Q: How can a nanobody grip a helical surface where greasy side chains lie among charged ones, covering the former without leaving the latter short of partners? The target is a carbon-nitrogen hydrolase family protein from Zunongwangia.

Its sequence is: MKIALAQLQSESGNIKANMAKHLDFITKAAKDKADFIVFPELSLTNYEPNLAKDLAFDENDGRLEIFKDYSAKYKIAIGLGLPLKMGNQIHIAMVIFKPKSNIQYYFKQYLHEDEVPFFSA

The starting nanobody is: QVQLQESGGGLVQAGGSLRLSCAASAAISDDYYVGWYRQAPGKERAAAAAAFSDGVTLAADSVKGRFTISRDNAKNTVYLQMNSLKPEDTAVYYCAALSYDGSSSDYWGQGTQVTVSS

Predicted complex (target, then binder):
């Protein structure tokens, strides 16, 4: 198993620009025969606790479809970070896309003190 | 803006065939890929087939070997040939043009019902 660790620098709150960066990294990792590419925490938004409510993705957010399709197209697993809204709670989530699997969500369990006002464990 | 219109859905017996058509009101640029997505009652919408601008096509494992996506660029039309249909293929089928750069300008059709009777 070959794993790529993406050293992506996110633009503060700029989801559209960050998505384009993610897709470029994914394409390059697939070209290098990686089986899995992993992005930093909150990679789609940058670390923006104060903006979490405005930047949060919904569980069935349409913007995630391209990552499902890219995972299938390039036969690569993708792990990326985003704020995820679940009911009234916003989580720091890692989202896993696999070529033949449903989307999987993993939530940060141990929040820093500065994160607690904005996120749930 | 591009409008997508599906046609060709309907009722068919198991083992039968249907061909879905998706007419686009304008040429779909290479900034987009196209696909057919389906949603059965109570289920999440899932990709059935996709055609990328680089010529690569993709089909879901559940329809592999039975469904074929194709494009006719002269007619601005995307097709889904569905063979050996099964009752579990019953769903609303949507045509979509999805942006590669994650822009807000994804285009979706209104959907066409496919019903496969046993």
């Amino acid at each position: 198993m070959k794993i790529a660790l993406a050293q992506l620098q996110s633009e503060s709150g700029n989801i559209k620009a960050n998505m384009a960066k993610h897709l470029d990294f994914i394409t390059k990792a697939a070209k290098d025969k990686a089986d899995f590419i992993v992005f930093p925490e909150l990679s789609l938004t940058n670390y923006e606790p104060n903006l979490a409510k405005d930047l949060a993705f919904d569980e069935n957010d349409g913007r995630l479809e391209i990552f499902k399709d890219y995972s299938a197209k390039y036969k690569i697993a993708i792990g990326l970070g985003l704020p995820l809204k679940m009911g009234n709670q916003i989580h720091i989530a890692m989202v896993i896309f696999k070529p033949k699997s449903n989307i999987q969500y993993y939530f940060k369990q141990y929040l820093h003190e500065d994160e607690v006002p904005f996120f749930s464990a | 803006q591009v409008q997508l219109q599906e046609s060709g859905g309907g009722l068919v017996q198991a083992g039968g065939s249907l061909r879905l058509s998706c007419a686009a009101s304008a040429a779909i640029s290479d900034d987009y890929y196209v696909g057919w997505y389906r949603q059965a009652p109570g289920k999440e919408r899932a990709a059935a087939a996709a055609a990328f601008s680089d010529g690569v096509t993709l089909a879901a494992d559940s329809v592999k070997g039975r469904f074929t996506i194709s494009r006719d660029n002269a007619k601005n039309t995307v097709y889904l040939q569905m063979n050996s249909l099964k009752p579990e293929d019953t769903a609303v089928y949507y045509c979509a043009a999805l942006s590669y750069d994650g822009s807000s300008s994804d285009y979706w059709g209104q959907g066409t019902q496919v019903t496969v009777s046993s």

A: Each variant tests that balance against the incumbent, the best design so far, and only a superior variant passes its replacements on. All structures here are computed, and the verdicts rest on predicted interface scores, not on measured affinity. Numbering is sequential along each chain, with no antibody scheme.

Q: What does L58Y+Y100W do, in the binder's CDR2 and CDR3 loops?

A: The starting design has no reliable pose, so the partners of Leu58 and Tyr100 are unknown. This variant is inferior by the score. Its placement is also uncertain, and contacts cannot explain the difference.

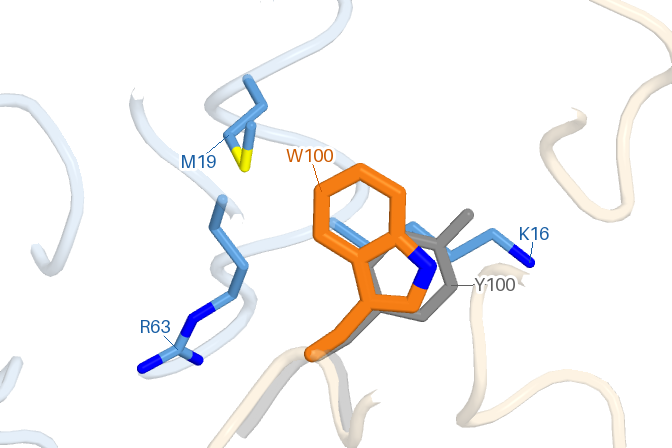
Y100W is shown near target Lys16, Met19 and Arg63 with the binders overlaid, the old side chain gray, the new one orange and the target's residues blue. These views use one predicted model apiece and draw its polar contacts as dashes; the discussion ignores those that don't recur across predictions.

Q: And D54N+G102A, in the same loops?

A: Neither Asp54 nor Gly102 has an assignable partner. Removing the charge and adding a methyl group is predicted to impair binding. Again no trustworthy pose emerges to suggest why.

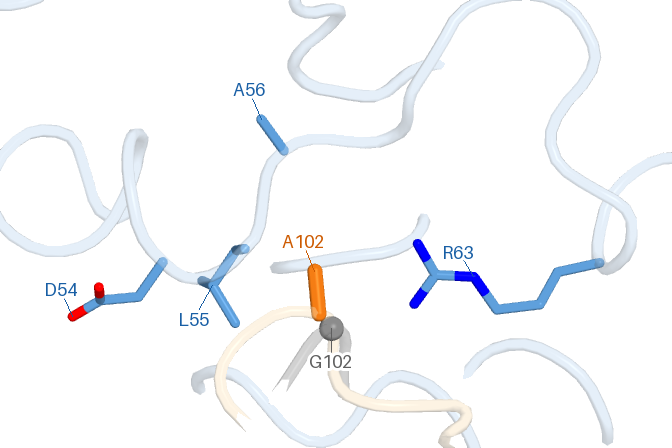
G102A appears in overlay with target Asp54, Leu55, Ala56 and Arg63.

Q: What about V56D+D101Y, which adds an acid to CDR2 and removes one from CDR3?

A: Val56 and Asp101 likewise have no defined contacts. The pair is predicted to improve binding, and this variant becomes the incumbent. Binder Asp56 now rests against target Lys73 and forms a salt bridge with it, while Tyr101 lies on target Lys16 and Ala20. Charge pairing and a ring covering nonpolar carbons could both help, but their shares cannot be separated.

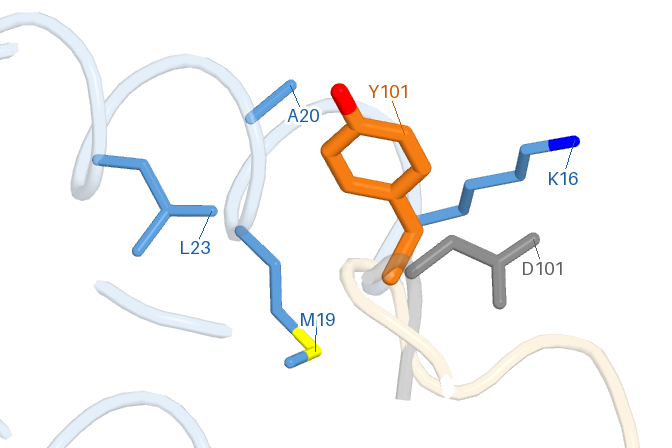
An overlay shows D101Y beside target Lys16, Met19, Ala20 and Leu23.

Q: How does Y100F+G102Y fare in CDR3?

A: Tyr100 sits against target Leu23, Ile66 and Tyr70, and Gly102 grazes target Met19 and Arg63. By the score, the variant is far inferior. It has no dependable pose. A ring may be too bulky for the glycine's place, though the lost hydroxyl at 100 could also matter.

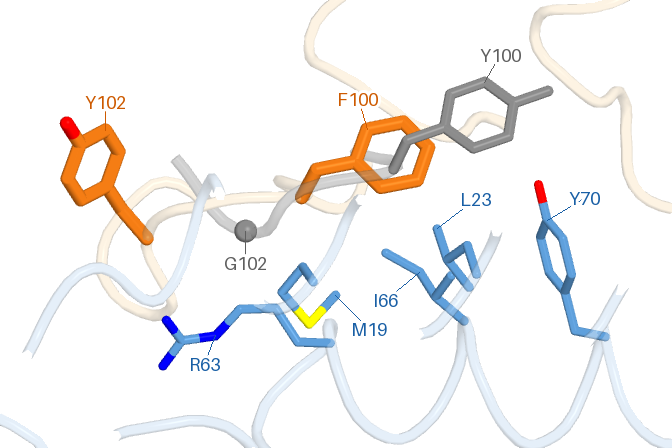
Y100F+G102Y is drawn with target Met19, Leu23, Arg63, Ile66 and Tyr70.

Q: What happens when D30S+D106N removes two acids?

A: Asp30 in CDR1 has no lasting contact, and Asp106 in CDR3 only brushes target Gly62. The change is predicted to improve binding greatly, so both replacements are kept. Asn106 hydrogen-bonds to the backbone of Gly62, Ser30 remains without a steady partner, and binder Phe52 loses its contact with target Asp69. An amide can donate a hydrogen bond where a carboxylate cannot, and may be more welcome near target Glu65. That is plausible, but D30S may contribute too.

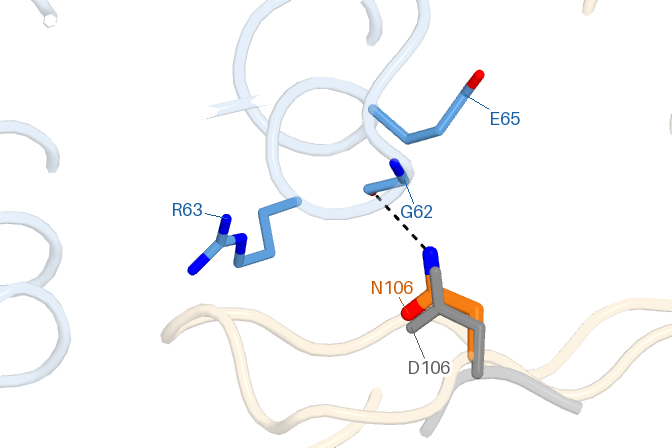
D106N is shown with target Gly62, Arg63 and Glu65.

Q: What follows from Y101F+N106D?

A: Tyr101 covers target Lys16, Ala20 and Leu23, and Asn106 has its bond to target Gly62. This variant is far inferior by the score, and its placement becomes uncertain. Restoring the acid removes the side-chain donor, which fits the preceding result, although the tyrosine's hydroxyl disappears at the same time.

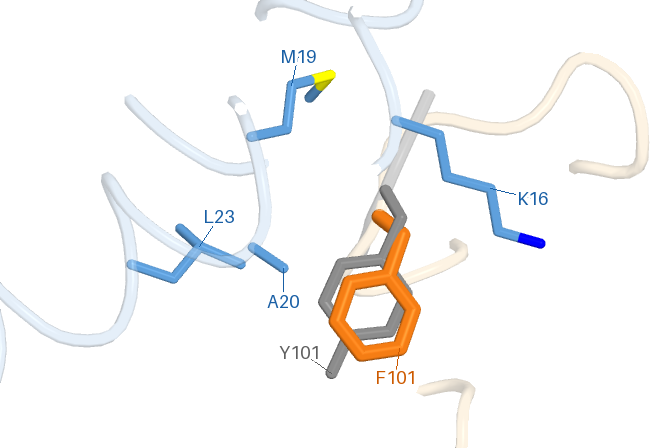
Y101F appears beside target Lys16, Met19, Ala20 and Leu23.

Q: And D56Y+L98D?

A: Asp56 pairs with target Lys73, while Leu98 in CDR3 leans on target Glu65. Together the replacements are predicted to impair binding severely. No reliable pose remains, but the incumbent suggests possible costs: the salt bridge goes, and a new acid would face a glutamate.

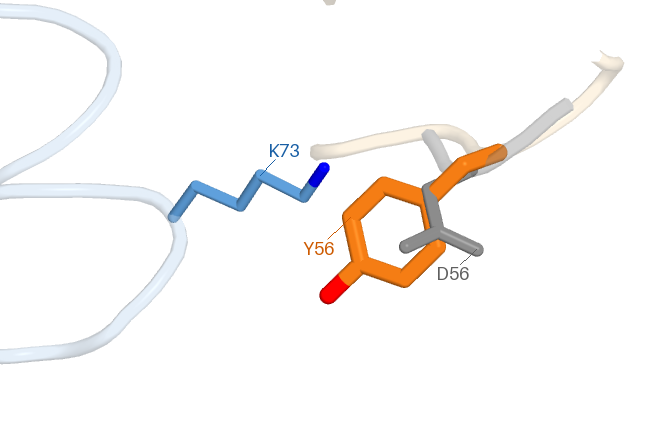
D56Y is overlaid on the incumbent's pose beside target Lys73.

Q: What does D54W+S99R do?

A: Binder Asp54 also forms a salt bridge with target Lys73, and Ser99 in CDR3 lightly touches target Ile66. The score marks the variant as far inferior. The nanobody is modelled in a different pose, with Trp54 against target Phe36, Val38, Met94, Ile96 and Tyr106, and Arg99 skimming target Leu5. Lost charge pairing or crowding may disfavor the earlier arrangement. Extensive hydrophobic contact elsewhere does not by itself make a better design.

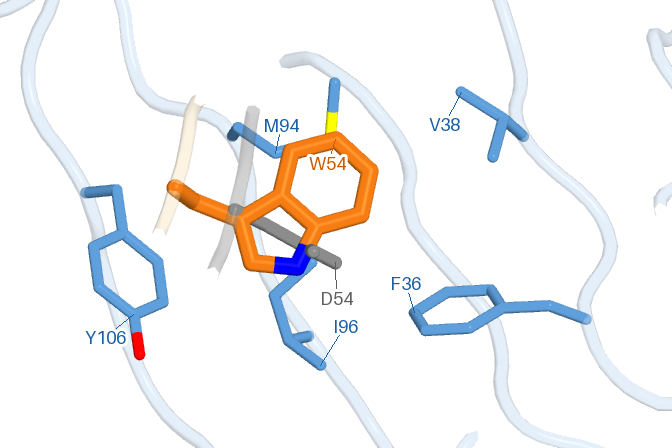
An overlay shows D54W among target Phe36, Val38, Met94, Ile96 and Tyr106.

Q: How about exchanging two tyrosines with Y33I+Y101W?

A: Tyr33 in CDR1 lies against target Ile66 and Asp69 and hydrogen-bonds to the latter, while Tyr101 covers target Lys16, Ala20 and Leu23. The exchange is predicted to impair binding sharply, leaving no credible pose. Isoleucine cannot supply that hydrogen bond, and tryptophan may fit poorly at 101.

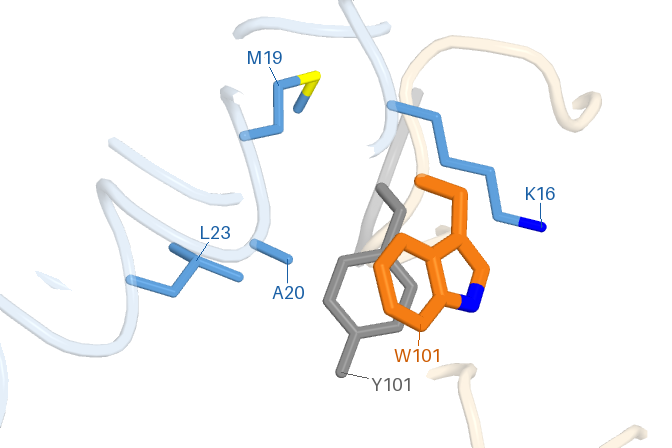
Y101W is overlaid on the incumbent's pose near target Lys16, Met19, Ala20 and Leu23.

Q: What of Y33W+D56N?

A: Tyr33 bonds to target Asp69, and Asp56 pairs with target Lys73. The result is far inferior by the score, with no settled placement. Tryptophan would put its donor in a different spot, and asparagine gives up the charge, so either could be responsible.

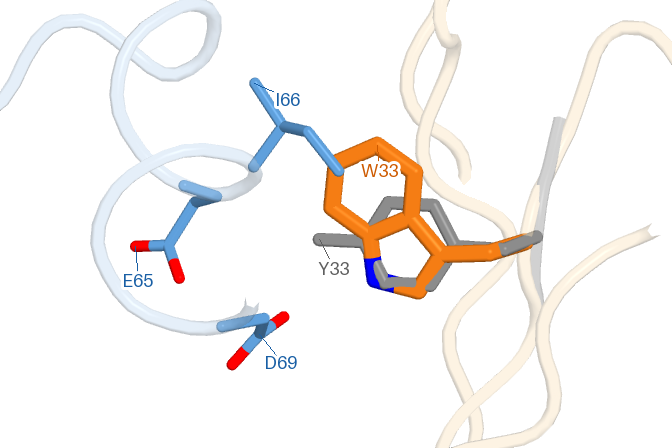
Y33W is overlaid on the incumbent's pose near target Glu65, Ile66 and Asp69.

Q: What if Y100I+Y101N puts smaller side chains in CDR3?

A: Tyr100 rests on target Leu23, Ile66 and Tyr70, and Tyr101 on target Lys16, Ala20 and Leu23. Shrinking both is predicted to impair binding greatly. Ile100 only grazes the same partners, and Asn101 just reaches Ala20. Binder Tyr37 and Trp108 gain contact with target Glu65, but binder Phe52 and Asp56 no longer pack against target Tyr70 and Lys73, respectively, and Asn106 loses its backbone bond. The rings appear to seat the wider interface as well as cover their own patch.

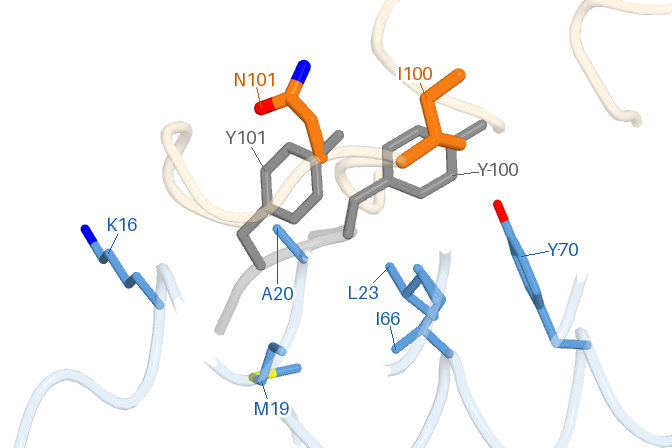
Y100I+Y101N is drawn with target Lys16, Met19, Ala20, Leu23, Ile66 and Tyr70.

Q: And F52Y+Y101W, which keeps both positions aromatic?

A: Phe52 in CDR2 presses against target Tyr70 and Lys73, and Tyr101 against target Lys16, Ala20 and Leu23. By the score this is far inferior, and no pose can be trusted. Both variants containing Trp101 fare badly, which casts suspicion on the larger ring, but neither tests it alone.

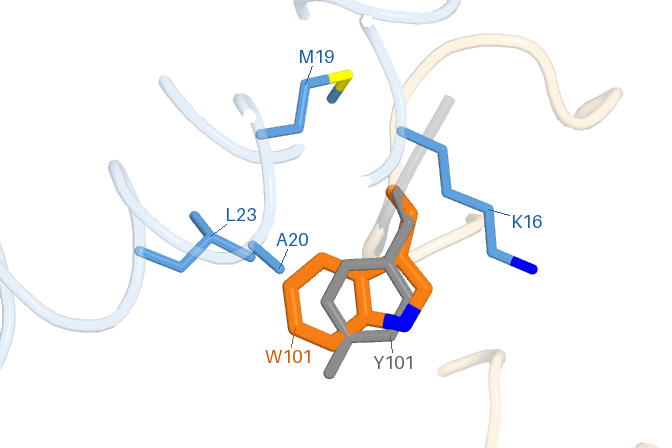
Target Lys16, Met19, Ala20 and Leu23 accompany Y101W, overlaid on the incumbent's pose.

Q: What comes of Y100R+S103F?

A: Tyr100 contacts target Leu23, Ile66 and Tyr70, whereas Ser103 in CDR3 has no consistent partner. These replacements are predicted to impair binding heavily, and the pose becomes undefined. Arginine's charge probably suits that nonpolar patch poorly, though the added phenylalanine could also disturb the loop.

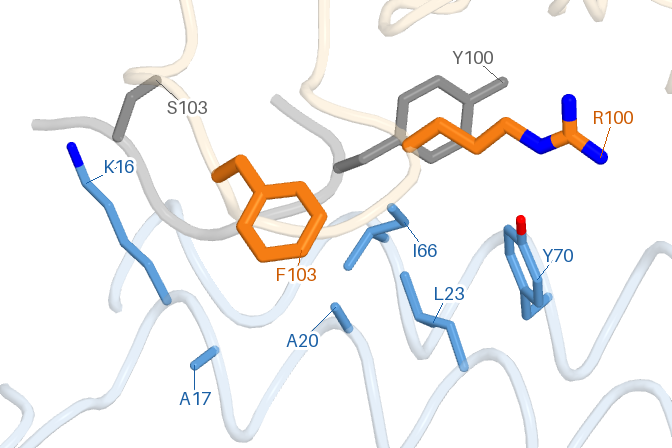
Y100R+S103F appears with target Lys16, Ala17, Ala20, Leu23, Ile66 and Tyr70.

Q: How does D56S+S104G compare?

A: Asp56 has its salt bridge to target Lys73, and Ser104 in CDR3 makes no persistent contact. The variant is superior by the score and takes over as incumbent. Ser56 hydrogen-bonds to Lys73, so a negative charge at 56 seems dispensable, at least alongside Gly104, and charge loss alone may not explain the earlier tyrosine and asparagine results. Gly104 has no steady partner either, but might help the loop bend.

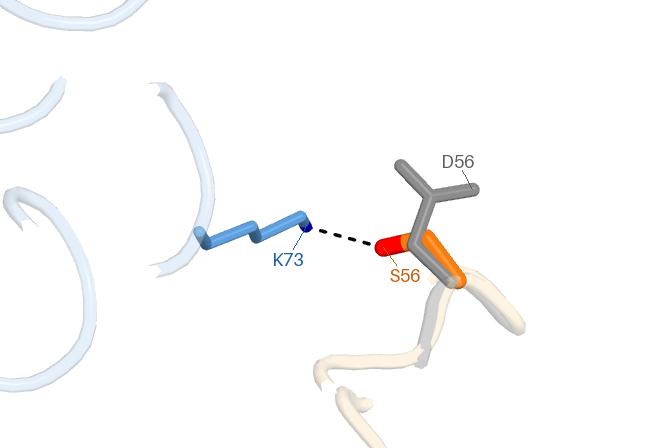
D56S is shown beside target Lys73.

Q: What about S99A+G102S?

A: Ser99 brushes target Ile66, and Gly102 brushes target Met19 and Arg63. Small as they are, the replacements are predicted to impair binding greatly. Ala99 still grazes Ile66 and Ser102 grazes only Arg63, while binder Ser103 loses the contact with target Lys16 that it has in the incumbent. Perhaps the loop needs glycine's backbone freedom at 102, but these modest contact changes do not fully explain so large a drop.

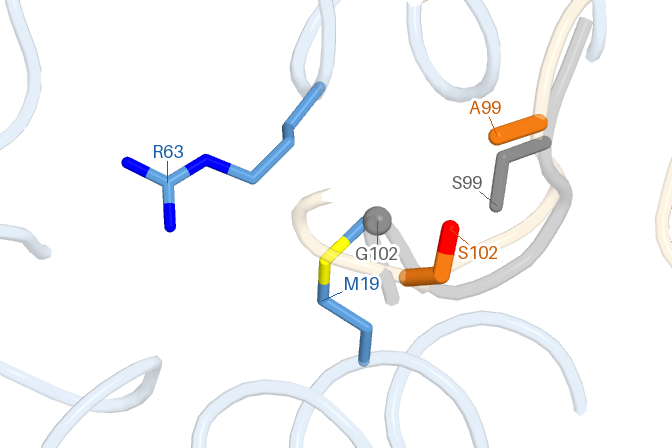
S99A+G102S is drawn with target Met19 and Arg63.

Q: And G102I+S103W?

A: Gly102 skims target Met19 and Arg63, and Ser103 rests on target Lys16. This variant is far inferior by the score. It adopts another pose, where Ile102 lies against target Leu5 and Gln7 and makes a backbone-to-backbone hydrogen bond with Leu5, which Trp103 also contacts. The bulkier loop probably no longer fits its former site.

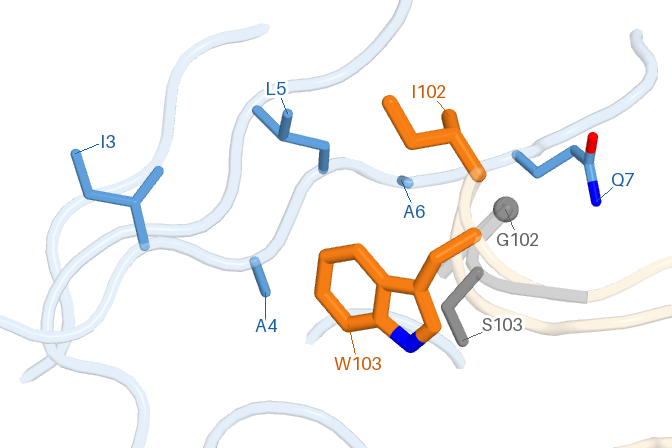
An overlay shows G102I+S103W along target Ile3, Ala4, Leu5, Ala6 and Gln7.

Q: Which design is best overall?

A: The one carrying D30S+V56S+D101Y+S104G+D106N relative to the start. It is far superior to the starting design by the score, and its interface is predicted with confidence.

Its sequence is: QVQLQESGGGLVQAGGSLRLSCAASAAISSDYYVGWYRQAPGKERAAAAAAFSDGSTLAADSVKGRFTISRDNAKNTVYLQMNSLKPEDTAVYYCAALSYYGSGSNYWGQGTQVTVSS

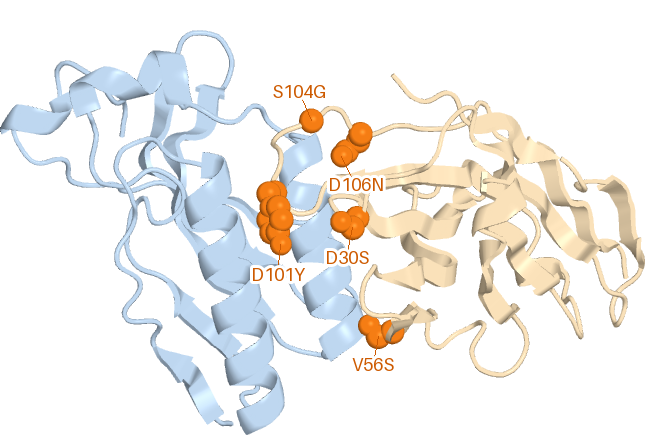
The whole complex shows the target in pale blue and the binder in pale orange, with side chains that differ from the start as orange spheres.

Q: What does this target want from a binder?

A: The predictions favor tyrosines at binder positions 100 and 101, covering target Leu23, Ile66, Ala20 and Lys16. Along the acidic stretch they favor neutral partners: binder Tyr33 and framework Tyr37 hydrogen-bond to target Asp69, Leu98 rests on target Glu65, and Asn106 bonds to the backbone of target Gly62.

Around target Lys73, the favored design packs binder Phe52 and Leu58 and offers a small polar side chain at 56. Framework Asp61 forms salt bridges with target Lys75 and Lys100, although binder Lys64 brings a like charge close to Lys75.

The predictions argue against acids at binder positions 98 and 106, replacing the tyrosines at 33, 100 or 101 even with other rings, and giving Gly102 a side chain. Because the replacements come in pairs, each of these is an inference, but together they favor rings over the nonpolar patch, neutral donors facing the acid and the backbone, and a compact CDR3 turn.